The target was a protein-disulfide isomerase from Sphingomonadaceae.

Target sequence: MKRLALAALAGILLIAAAPARDWTTVGVMKPNGSYVIGNPAAKTKLVEYLSYTCSHCAEFSQQGAAVLKRDYIARGRTSIEVRHAIRDTMDYAAALLARCDGPAKFLGHSDAIFAAQGDWYTQGLFFEASNGKRLAAMNITQQLTALTLGSGLDSLMRKRGMSEQRIGACLANAAQQKLMEDQASEAWDTRKIPGTPAFYLNGALVKDTGTWAALKPKLDAALN

Starting minibinder sequence: MDIKELAKQFKKEWKEDKEDFIAFLKYRGSFLYIASKGYREFVKYVESLDLSERDKEILELIYVFQRYVGDIEFSREELLEFFELVKDIE

A model of the two together, with the target as the first chain:
Amino acid sequence: MKRLALAALAGILLIAAAPARDWTTVGVMKPNGSYVIGNPAAKTKLVEYLSYTCSHCAEFSQQGAAVLKRDYIARGRTSIEVRHAIRDTMDYAAALLARCDGPAKFLGHSDAIFAAQGDWYTQGLFFEASNGKRLAAMNITQQLTALTLGSGLDSLMRKRGMSEQRIGACLANAAQQKLMEDQASEAWDTRKIPGTPAFYLNGALVKDTGTWAALKPKLDAALN
Amino acid sequence: MDIKELAKQFKKEWKEDKEDFIAFLKYRGSFLYIASKGYREFVKYVESLDLSERDKEILELIYVFQRYVGDIEFSREELLEFFELVKDIE
Repeated sequence: MKRLALAALAGILLIAAAPARDWTTVGVMKPNGSYVIGNPAAKTKLVEYLSYTCSHCAEFSQQGAAVLKRDYIARGRTSIEVRHAIRDTMDYAAALLARCDGPAKFLGHSDAIFAAQGDWYTQGLFFEASNGKRLAAMNITQQLTALTLGSGLDSLMRKRGMSEQRIGACLANAAQQKLMEDQASEAWDTRKIPGTPAFYLNGALVKDTGTWAALKPKLDAALN
Repeated sequence: MDIKELAKQFKKEWKEDKEDFIAFLKYRGSFLYIASKGYREFVKYVESLDLSERDKEILELIYVFQRYVGDIEFSREELLEFFELVKDIE
């Protein structure tokens, strides 16, 4: 009788609410260098190809990133793999910086970079226009460093707690540079994505999904 | 944008601001060389041609121009057609 009463109380405790775990800070780096954020057992697996200098990617982030994180990733329903479809050197610098503190901090840094795109990309374009000959004479690490300073990406990341020394080390990291170059080649040369943002859901291209409003119903359908 | 319109724009930029235009394309090309297998293969192809170093450079700049200014990727045949439209510029 005492064991049956304890089992009944244990049975009541098994009705506990969903775990409070926030999956948005849980992530790994795949062998190809992409970050996968969220529950490894998530029912839907989303792959996003993005560029930090693409205006449609910034619009998607502004419209949908908070909802995707809060209602899908955080709850363990969806994982996201981010692949960098890097299209220019400013995008390259932004990608290295977004990744600088690892997978757990990636979504936060990525969102902040998109949120400020109108400022750092505009300033970066003026910097490029004023410094073309100097930039043309630099190697890639020197270009990444000059663009990060000239665009104000360094100030953005320092305000987020990244030291100047860490910024410099991340921009100069040869292993991360190679991973980003390989991702760019995979996106444009191998996968031949139709543009950015591009989404694959459970391995299949999701057509006509450059906006959150277009993606959400298709993501919801896959969850049912 | 067709080849003739892009070639006209290329010649205009070359005439108006040659040194800065070339520097811009070389800067964009340095990234493209790192990130694009297609561009690396095109550079290797251009190196194999019986052309002057100047003409090889113009061909490479045309590739970069169509990618970053034209927002297009011409075939190898189309790039050679583009080159024929601009090769005599000074």

All structures and effects on binding described here were predicted by computation, and none was measured.

## Variant 1

The mutations E19L, K26F and R28L, all in helix 2, gave a far poorer predicted binder than the starting sequence. Binder Glu19 and Arg28 had formed salt bridges with target Lys133 and Glu128, respectively, whereas Lys26 had no regular partner. The variant could not be placed reliably on the target, perhaps because uncharged leucine can form neither bridge. The starting design remained the parent sequence.

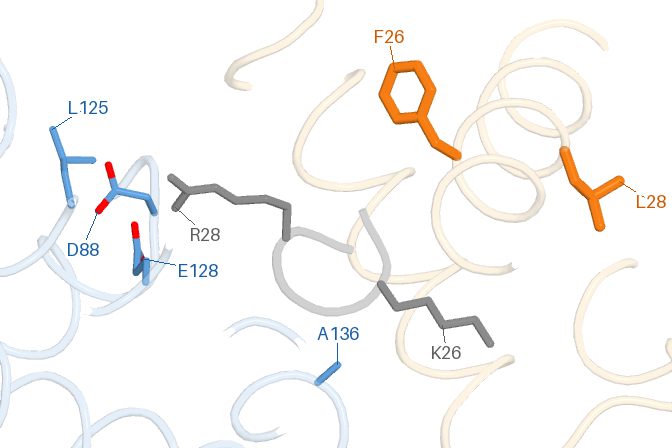
R28L and K26F are overlaid on the parent's pose, with old side chains in gray, new ones in orange, and target Asp88, Leu125, Glu128 and Ala136 in blue. Dashes in these pictures mark polar contacts in a single prediction; the discussion ignores those that don't recur across predictions.

## Variant 2

With D20N, A23E and R28A in helix 2, the design was predicted to bind far worse. The salt bridges from binder Asp20 to target Lys133 and from Arg28 to target Glu128 disappeared. Binder Ala23 had rested against target Lys133, but the larger glutamate only grazed target Ala136. Binder Glu19 also lost its bridge. New packing between binder Arg67 and target Trp188 apparently could not compensate, and the mutations were dropped.

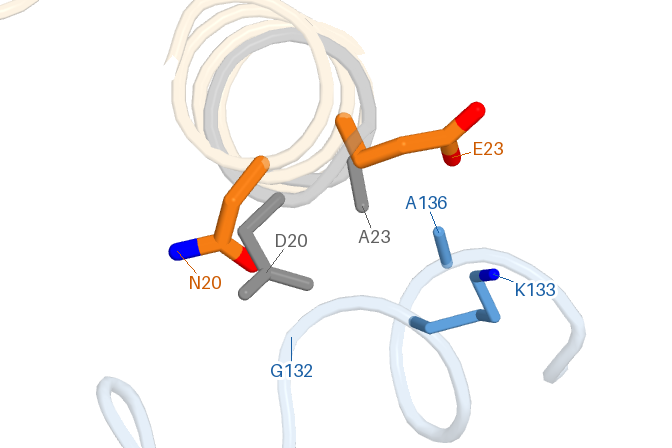
A23E and D20N are shown beside target Gly132, Lys133 and Ala136.

## Variant 3

Combining A23H and I34F in helix 2 with Y68E in helix 4 made the design less likely to bind, by the model. His23 added contact with target Ala136, and Phe34 exchanged target Ile140 for Tyr92, Gln177 and Met180 while keeping Glu181. Binder Arg40 gained a salt bridge to target Glu181.

However, binder positions 68 and 37 lost their hydrogen bonds to target Arg87 and Asp189, Asp20 lost its bridge, and Tyr27 no longer touched target Ala136. These losses may have outweighed the wider packing. The parent sequence was kept.

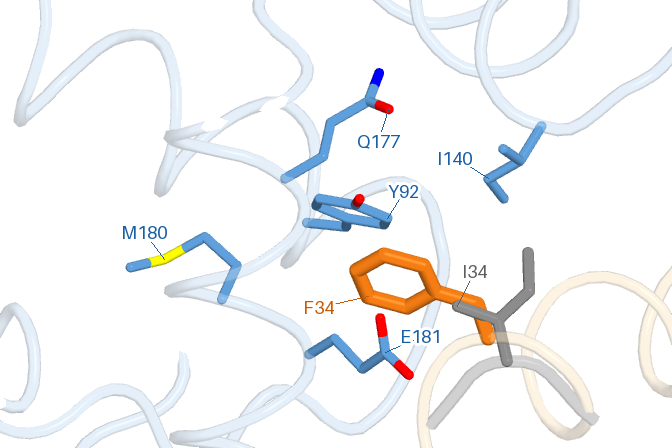
I34F is shown among target Tyr92, Ile140, Gln177, Met180 and Glu181.

## Variant 4

The variant carrying D20N and F31L was expected to be a much weaker binder and was discarded. Asparagine removed the charge that had paired with target Lys133. Farther along helix 2, leucine replaced a ring that had lain against the target loop Ile86–Arg87–Asp88 and nearby Tyr92. No dependable complex emerged, so the effects of the two mutations could not be separated.

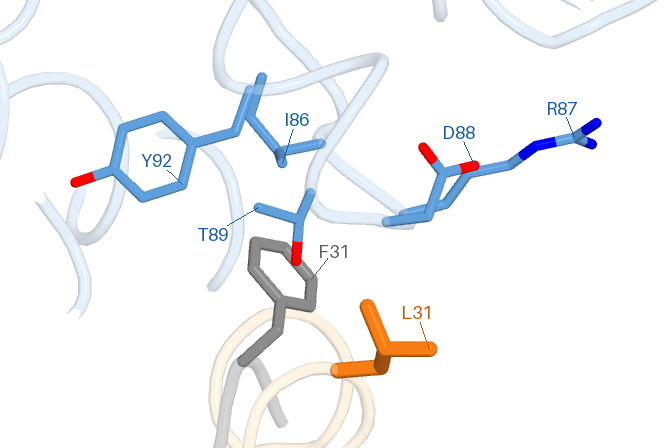
F31L is shown with target Ile86, Arg87, Asp88, Thr89 and Tyr92.

## Variant 5

Y27Q and F31W, a turn apart on helix 2, produced a far poorer predicted binder. Tyr27 had packed against target Thr89, Glu128, Leu135, Ala136 and Gln143 and hydrogen-bonded to Glu128. Glutamine offered only a hydrogen bond to target Gln143. Trp31 kept the phenylalanine's partners and added a hydrogen bond to target Thr89.

The binder also shifted: Asp20 left target Lys133 for Ser130, Asn131 and Gly132, and Ile34 lost its packing. Removing one ring while enlarging its neighbor may have unseated the helix. Neither mutation was retained.

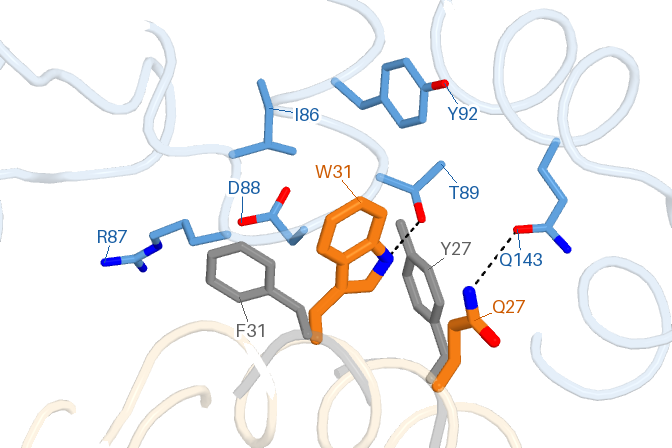
F31W and Y27Q are shown near target Asp88, Thr89, Tyr92 and Gln143, with the parent superimposed on the new pose.

## Variant 6

After F31Q, I34L and Y68N, the design was far less likely to bind, by the model. In the parent, Phe31 covered the target loop around Arg87, Ile34 met target Ile140 and Glu181, and Tyr68 hydrogen-bonded to the backbone of target Arg87. Polar glutamine may have packed poorly, and asparagine has less reach than tyrosine, but the variant's placement was too uncertain to confirm either explanation. The parent sequence stood.

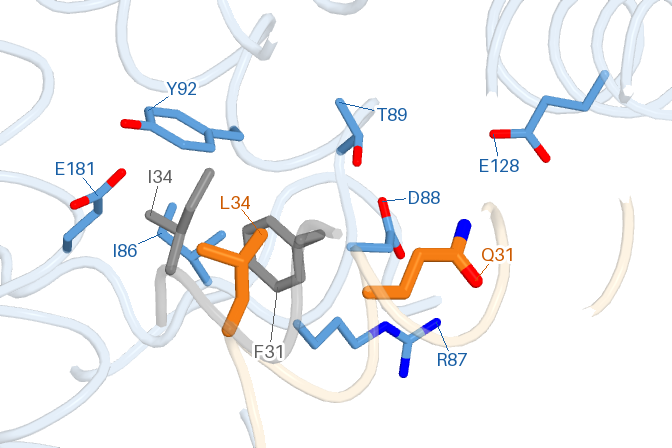
F31Q and I34L are shown with target residues including Arg87, Asp88, Tyr92 and Glu181.

## Variant 7

The E19S and Y27F variant was predicted to bind much worse and was set aside. Serine lacks the charge with which Glu19 engaged target Lys133. Phenylalanine preserves the ring of Tyr27 but lacks the hydroxyl for its hydrogen bond to target Glu128. Either polar interaction may have mattered, although there was no trustworthy complex in which to check.

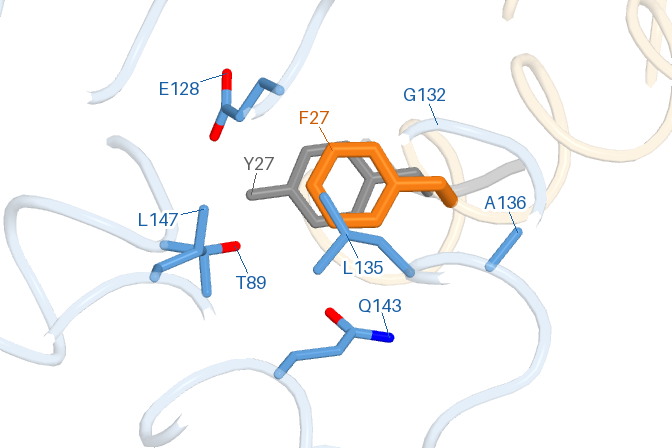
Y27F is shown amid target Thr89, Glu128, Leu135, Ala136 and Gln143.

## Variant 8

Together, D20L, Y27Q and R28F were expected to make a far weaker binder. They removed the charges that had paired with target Lys133 and Glu128, along with the broadly packed tyrosine. The model found no convincing arrangement of the two proteins, which suggested that a ring at binder position 28 could not make up for those losses. The parent sequence was unchanged.

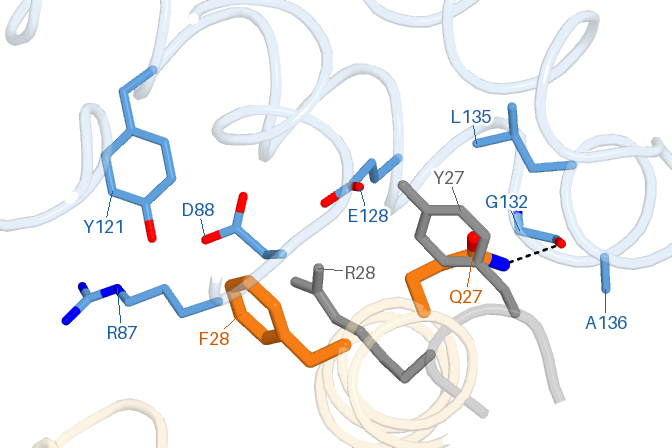
Y27Q and R28F are shown near target Asp88, Tyr121, Glu128 and Leu135.

## Variant 9

I34N and A35H, at the end of helix 2, yielded a much poorer predicted binder and were not kept. Ile34 had packed against target Ile140 and Glu181, while Ala35 lightly touched target Glu181, Ala184, Ser185 and Asp189. Asparagine may have been too short and polar, or histidine awkwardly shaped for the space. The new contacts could not be assigned with confidence.

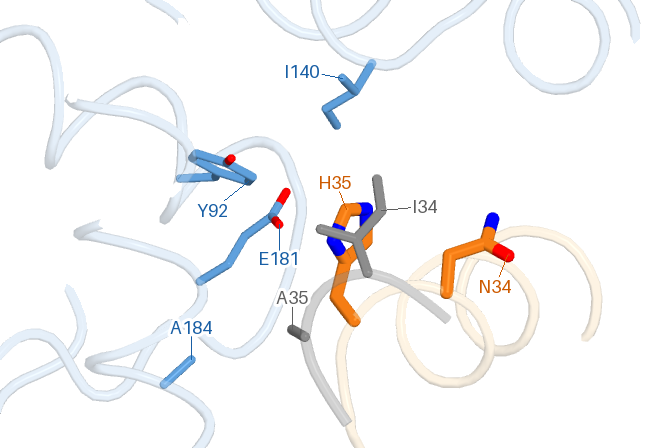
A35H and I34N are shown with target Tyr92, Ile140, Glu181 and Ala184.

## Variant 10

With A23E and R28E, the design was much less likely to bind, by the model. Small Ala23 had fitted against target Lys133, and Arg28 had complemented target Glu128. No reliable binding geometry was found, but reversing the charge at binder position 28 plausibly turned attraction into repulsion. Both mutations were rejected.

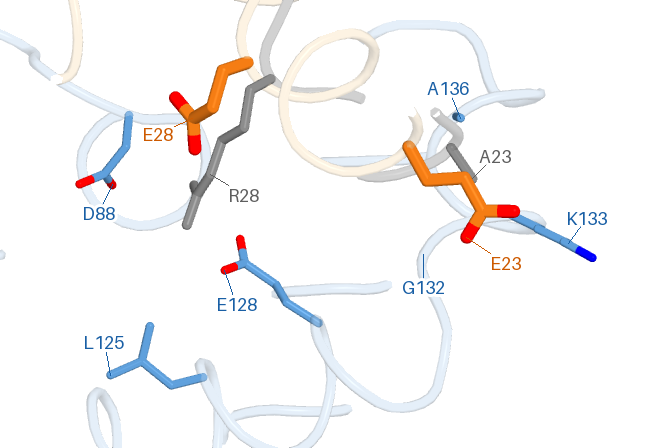
A23E and R28E are shown near target Asp88, Glu128, Gly132 and Lys133.

## Variant 11

The combination D20N, I34R and A35I was predicted to bind better. Arg34 preserved the packing against target Ile140 and Glu181 and added a salt bridge to Glu181. Arginine can do both because its charged tip sits on a long hydrocarbon stem. Where alanine had made only glancing contact, Ile35 packed against target Glu181 and Ala184, and its backbone hydrogen-bonded to target Ser185.

Asn20 gave up the bridge to target Lys133 and merely brushed it. The gains at the helix end probably outweighed this loss, though no mutation was tested alone. This variant became the parent sequence.

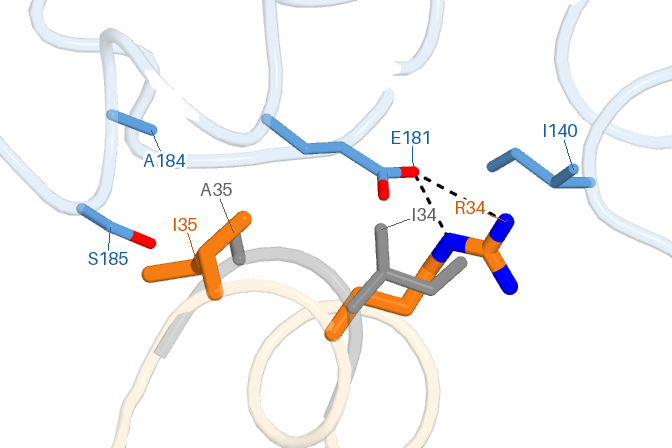
A35I and I34R are shown with target Ile140, Glu181, Ala184 and Ser185.

## Variant 12

The reversions N20D and R34I, joined by S36D in the loop after helix 2, made a poorer predicted binder than the new parent. Asp20 did not recover its salt bridge, and Ile34 packed only against target Glu181. Where serine had skimmed target Asp189, Asp36 brought like charges together. Binder Ile35 also lost its packing with target Glu181 and its hydrogen bond to target Ser185. Repulsion and the missing arginine may both have loosened this region, and the variant was dropped.

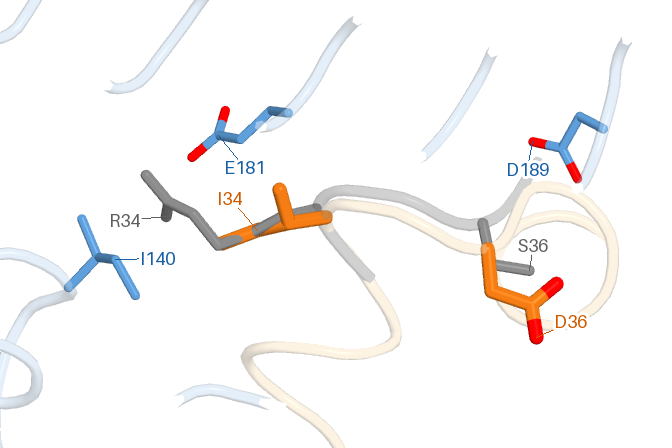
R34I and S36D are shown beside target Ile140, Glu181 and Asp189.

## Variant 13

A variant with A23I, F31Y and K37P was expected to be a far weaker binder. Ile23 touched target Gly132 as well as Lys133, and Tyr31 kept the partners of phenylalanine. In helix 3, Pro37 still met target Asp189 but lost the backbone hydrogen bond, consistent with proline's lack of an amide hydrogen. Binder Ile35 lost its bond to target Ser185, and Tyr27 its packing with target Thr89. Disrupted backbone bonding was a plausible cause, though not an isolated one. The parent sequence was retained.

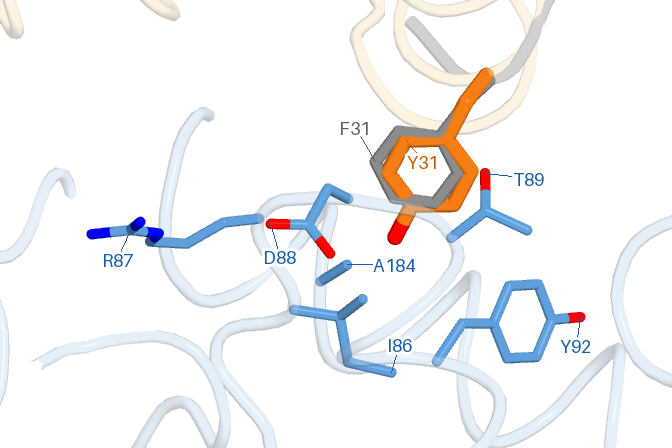
F31Y is shown with target Ile86, Arg87, Asp88, Thr89, Tyr92 and Ala184.

## Variant 14

N20V and R28L left the design less likely to bind, by the model, and were not carried forward. Neither hydrophobic replacement made lasting contact with the target. Because Asn20 had only grazed target Lys133, the loss of the salt bridge between Arg28 and target Glu128 was the likelier explanation.

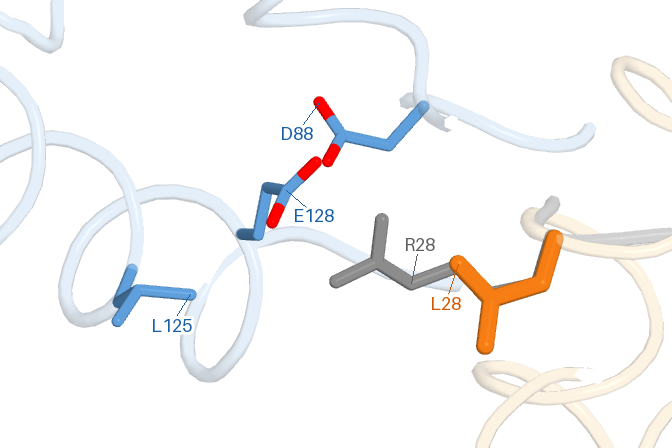
R28L is shown near target Asp88, Leu125 and Glu128.

## Variant 15

With the charge reversals E19R and R28E, the design was predicted to bind far worse. Arg19 no longer engaged target Lys133, and Glu28 sat close to the equally negative target Glu128. The swap preserved the binder's net charge, so the result suggested that the placement of each charge mattered. The parent sequence stayed in place.

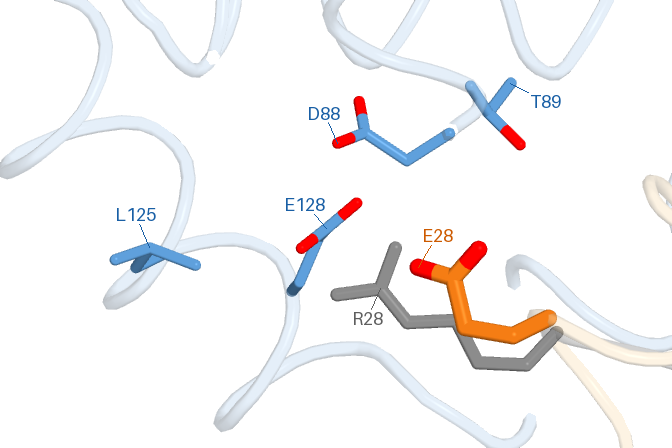
R28E is shown with target Asp88, Thr89, Leu125 and Glu128.

## Variant 16

Y27I with I35H gave a much poorer predicted binder. Of the tyrosine's target partners, Ile27 reached only Leu135 and Ala136. His35 lay against target Ala184 and Trp188 but lost Glu181 and Ser185, and binder Arg34 parted from target Ile140. Binder Asn20 gained hydrogen bonds to the backbone of target Gly132 and Lys133, and Ala23 met that glycine. These additions apparently fell short of replacing the lost contacts, and the variant was discarded.

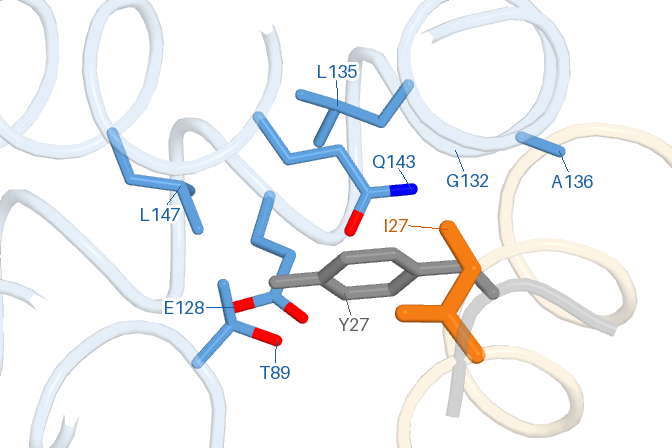
Y27I is shown among target Thr89, Glu128, Leu135, Ala136 and Gln143.

## Variant 17

With F24L and F31L in helix 2, the design was expected to be a stronger binder. Phe24 had leaned on target Glu128, whereas Leu24 settled against target Ala129 and Gly132. Leu31 released target Ile86 and Arg87, kept Asp88 and Tyr92, and gained Thr89. Binder Asn20 now hydrogen-bonded to the backbone of target Ala129, Ala23 reached target Gly132, and Tyr27 added a hydrogen bond to target Thr89.

The smaller hydrophobic side chains may have let the helix sit more snugly, and both were kept. F31L had also appeared in variant 4, a far poorer predicted binder, so its value probably depended on the surrounding sequence.

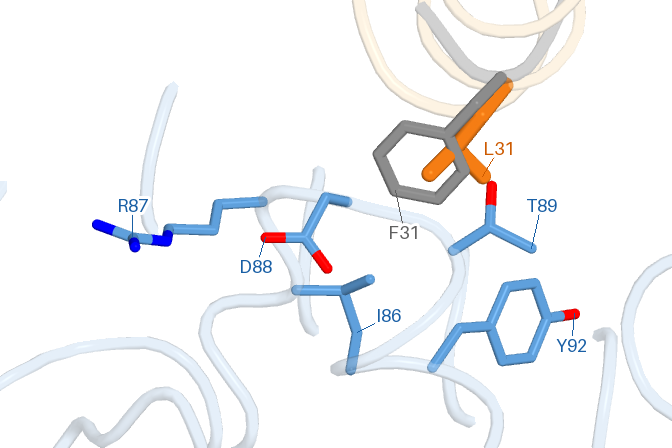
F31L is shown beside target Ile86, Arg87, Asp88, Thr89 and Tyr92.

## The final design and the target's preferences

Variant 17 was the best design overall, carrying D20N, F24L, F31L, I34R and A35I. It was predicted to bind far better than the starting sequence, and its interface was modelled with confidence.

Final sequence: MDIKELAKQFKKEWKEDKENFIALLKYRGSLLYRISKGYREFVKYVESLDLSERDKEILELIYVFQRYVGDIEFSREELLEFFELVKDIE

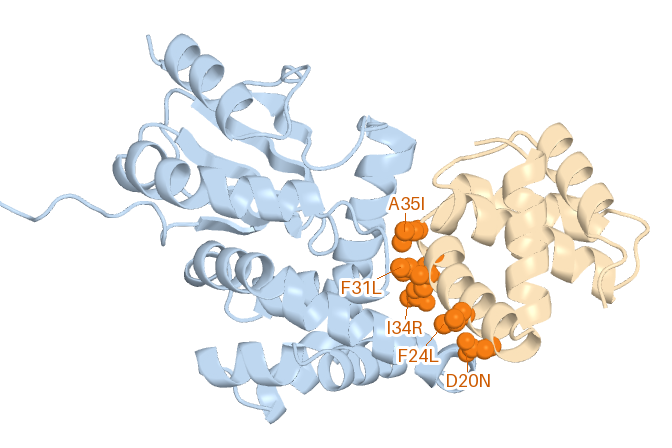
The final complex is shown with the target in pale blue, the binder in pale orange, and side chains that differ from the start as orange spheres.

The predictions favored an interface carried mainly by binder helix 2 and centered on Tyr27, whose ring packed broadly while its hydroxyl bonded to target Thr89 and Glu128. Around it, they favored compact nonpolar residues: Ala23 and the pair Leu24 and Leu31. At the helix end, the preferred combination was Arg34, offering reach and positive charge to target Glu181, with hydrophobic Ile35 against target Ala184.

Polar support came from binder Glu19 opposite target Lys133, from Asn20 and Tyr68 bonding to the target backbone, and from the backbone of Lys37 bonding to target Asp189. The predictions also favored keeping binder Arg28, although its salt bridge was not among the final model's main contacts.

The changes to avoid, each judged only in combination with others, were replacing binder Tyr27, removing or reversing the charges at 19 and 28, and placing an acid at 36 beside target Asp189. Larger residues at binder position 23, histidine at 35 and proline at 37 likewise appeared only in poorer predicted binders.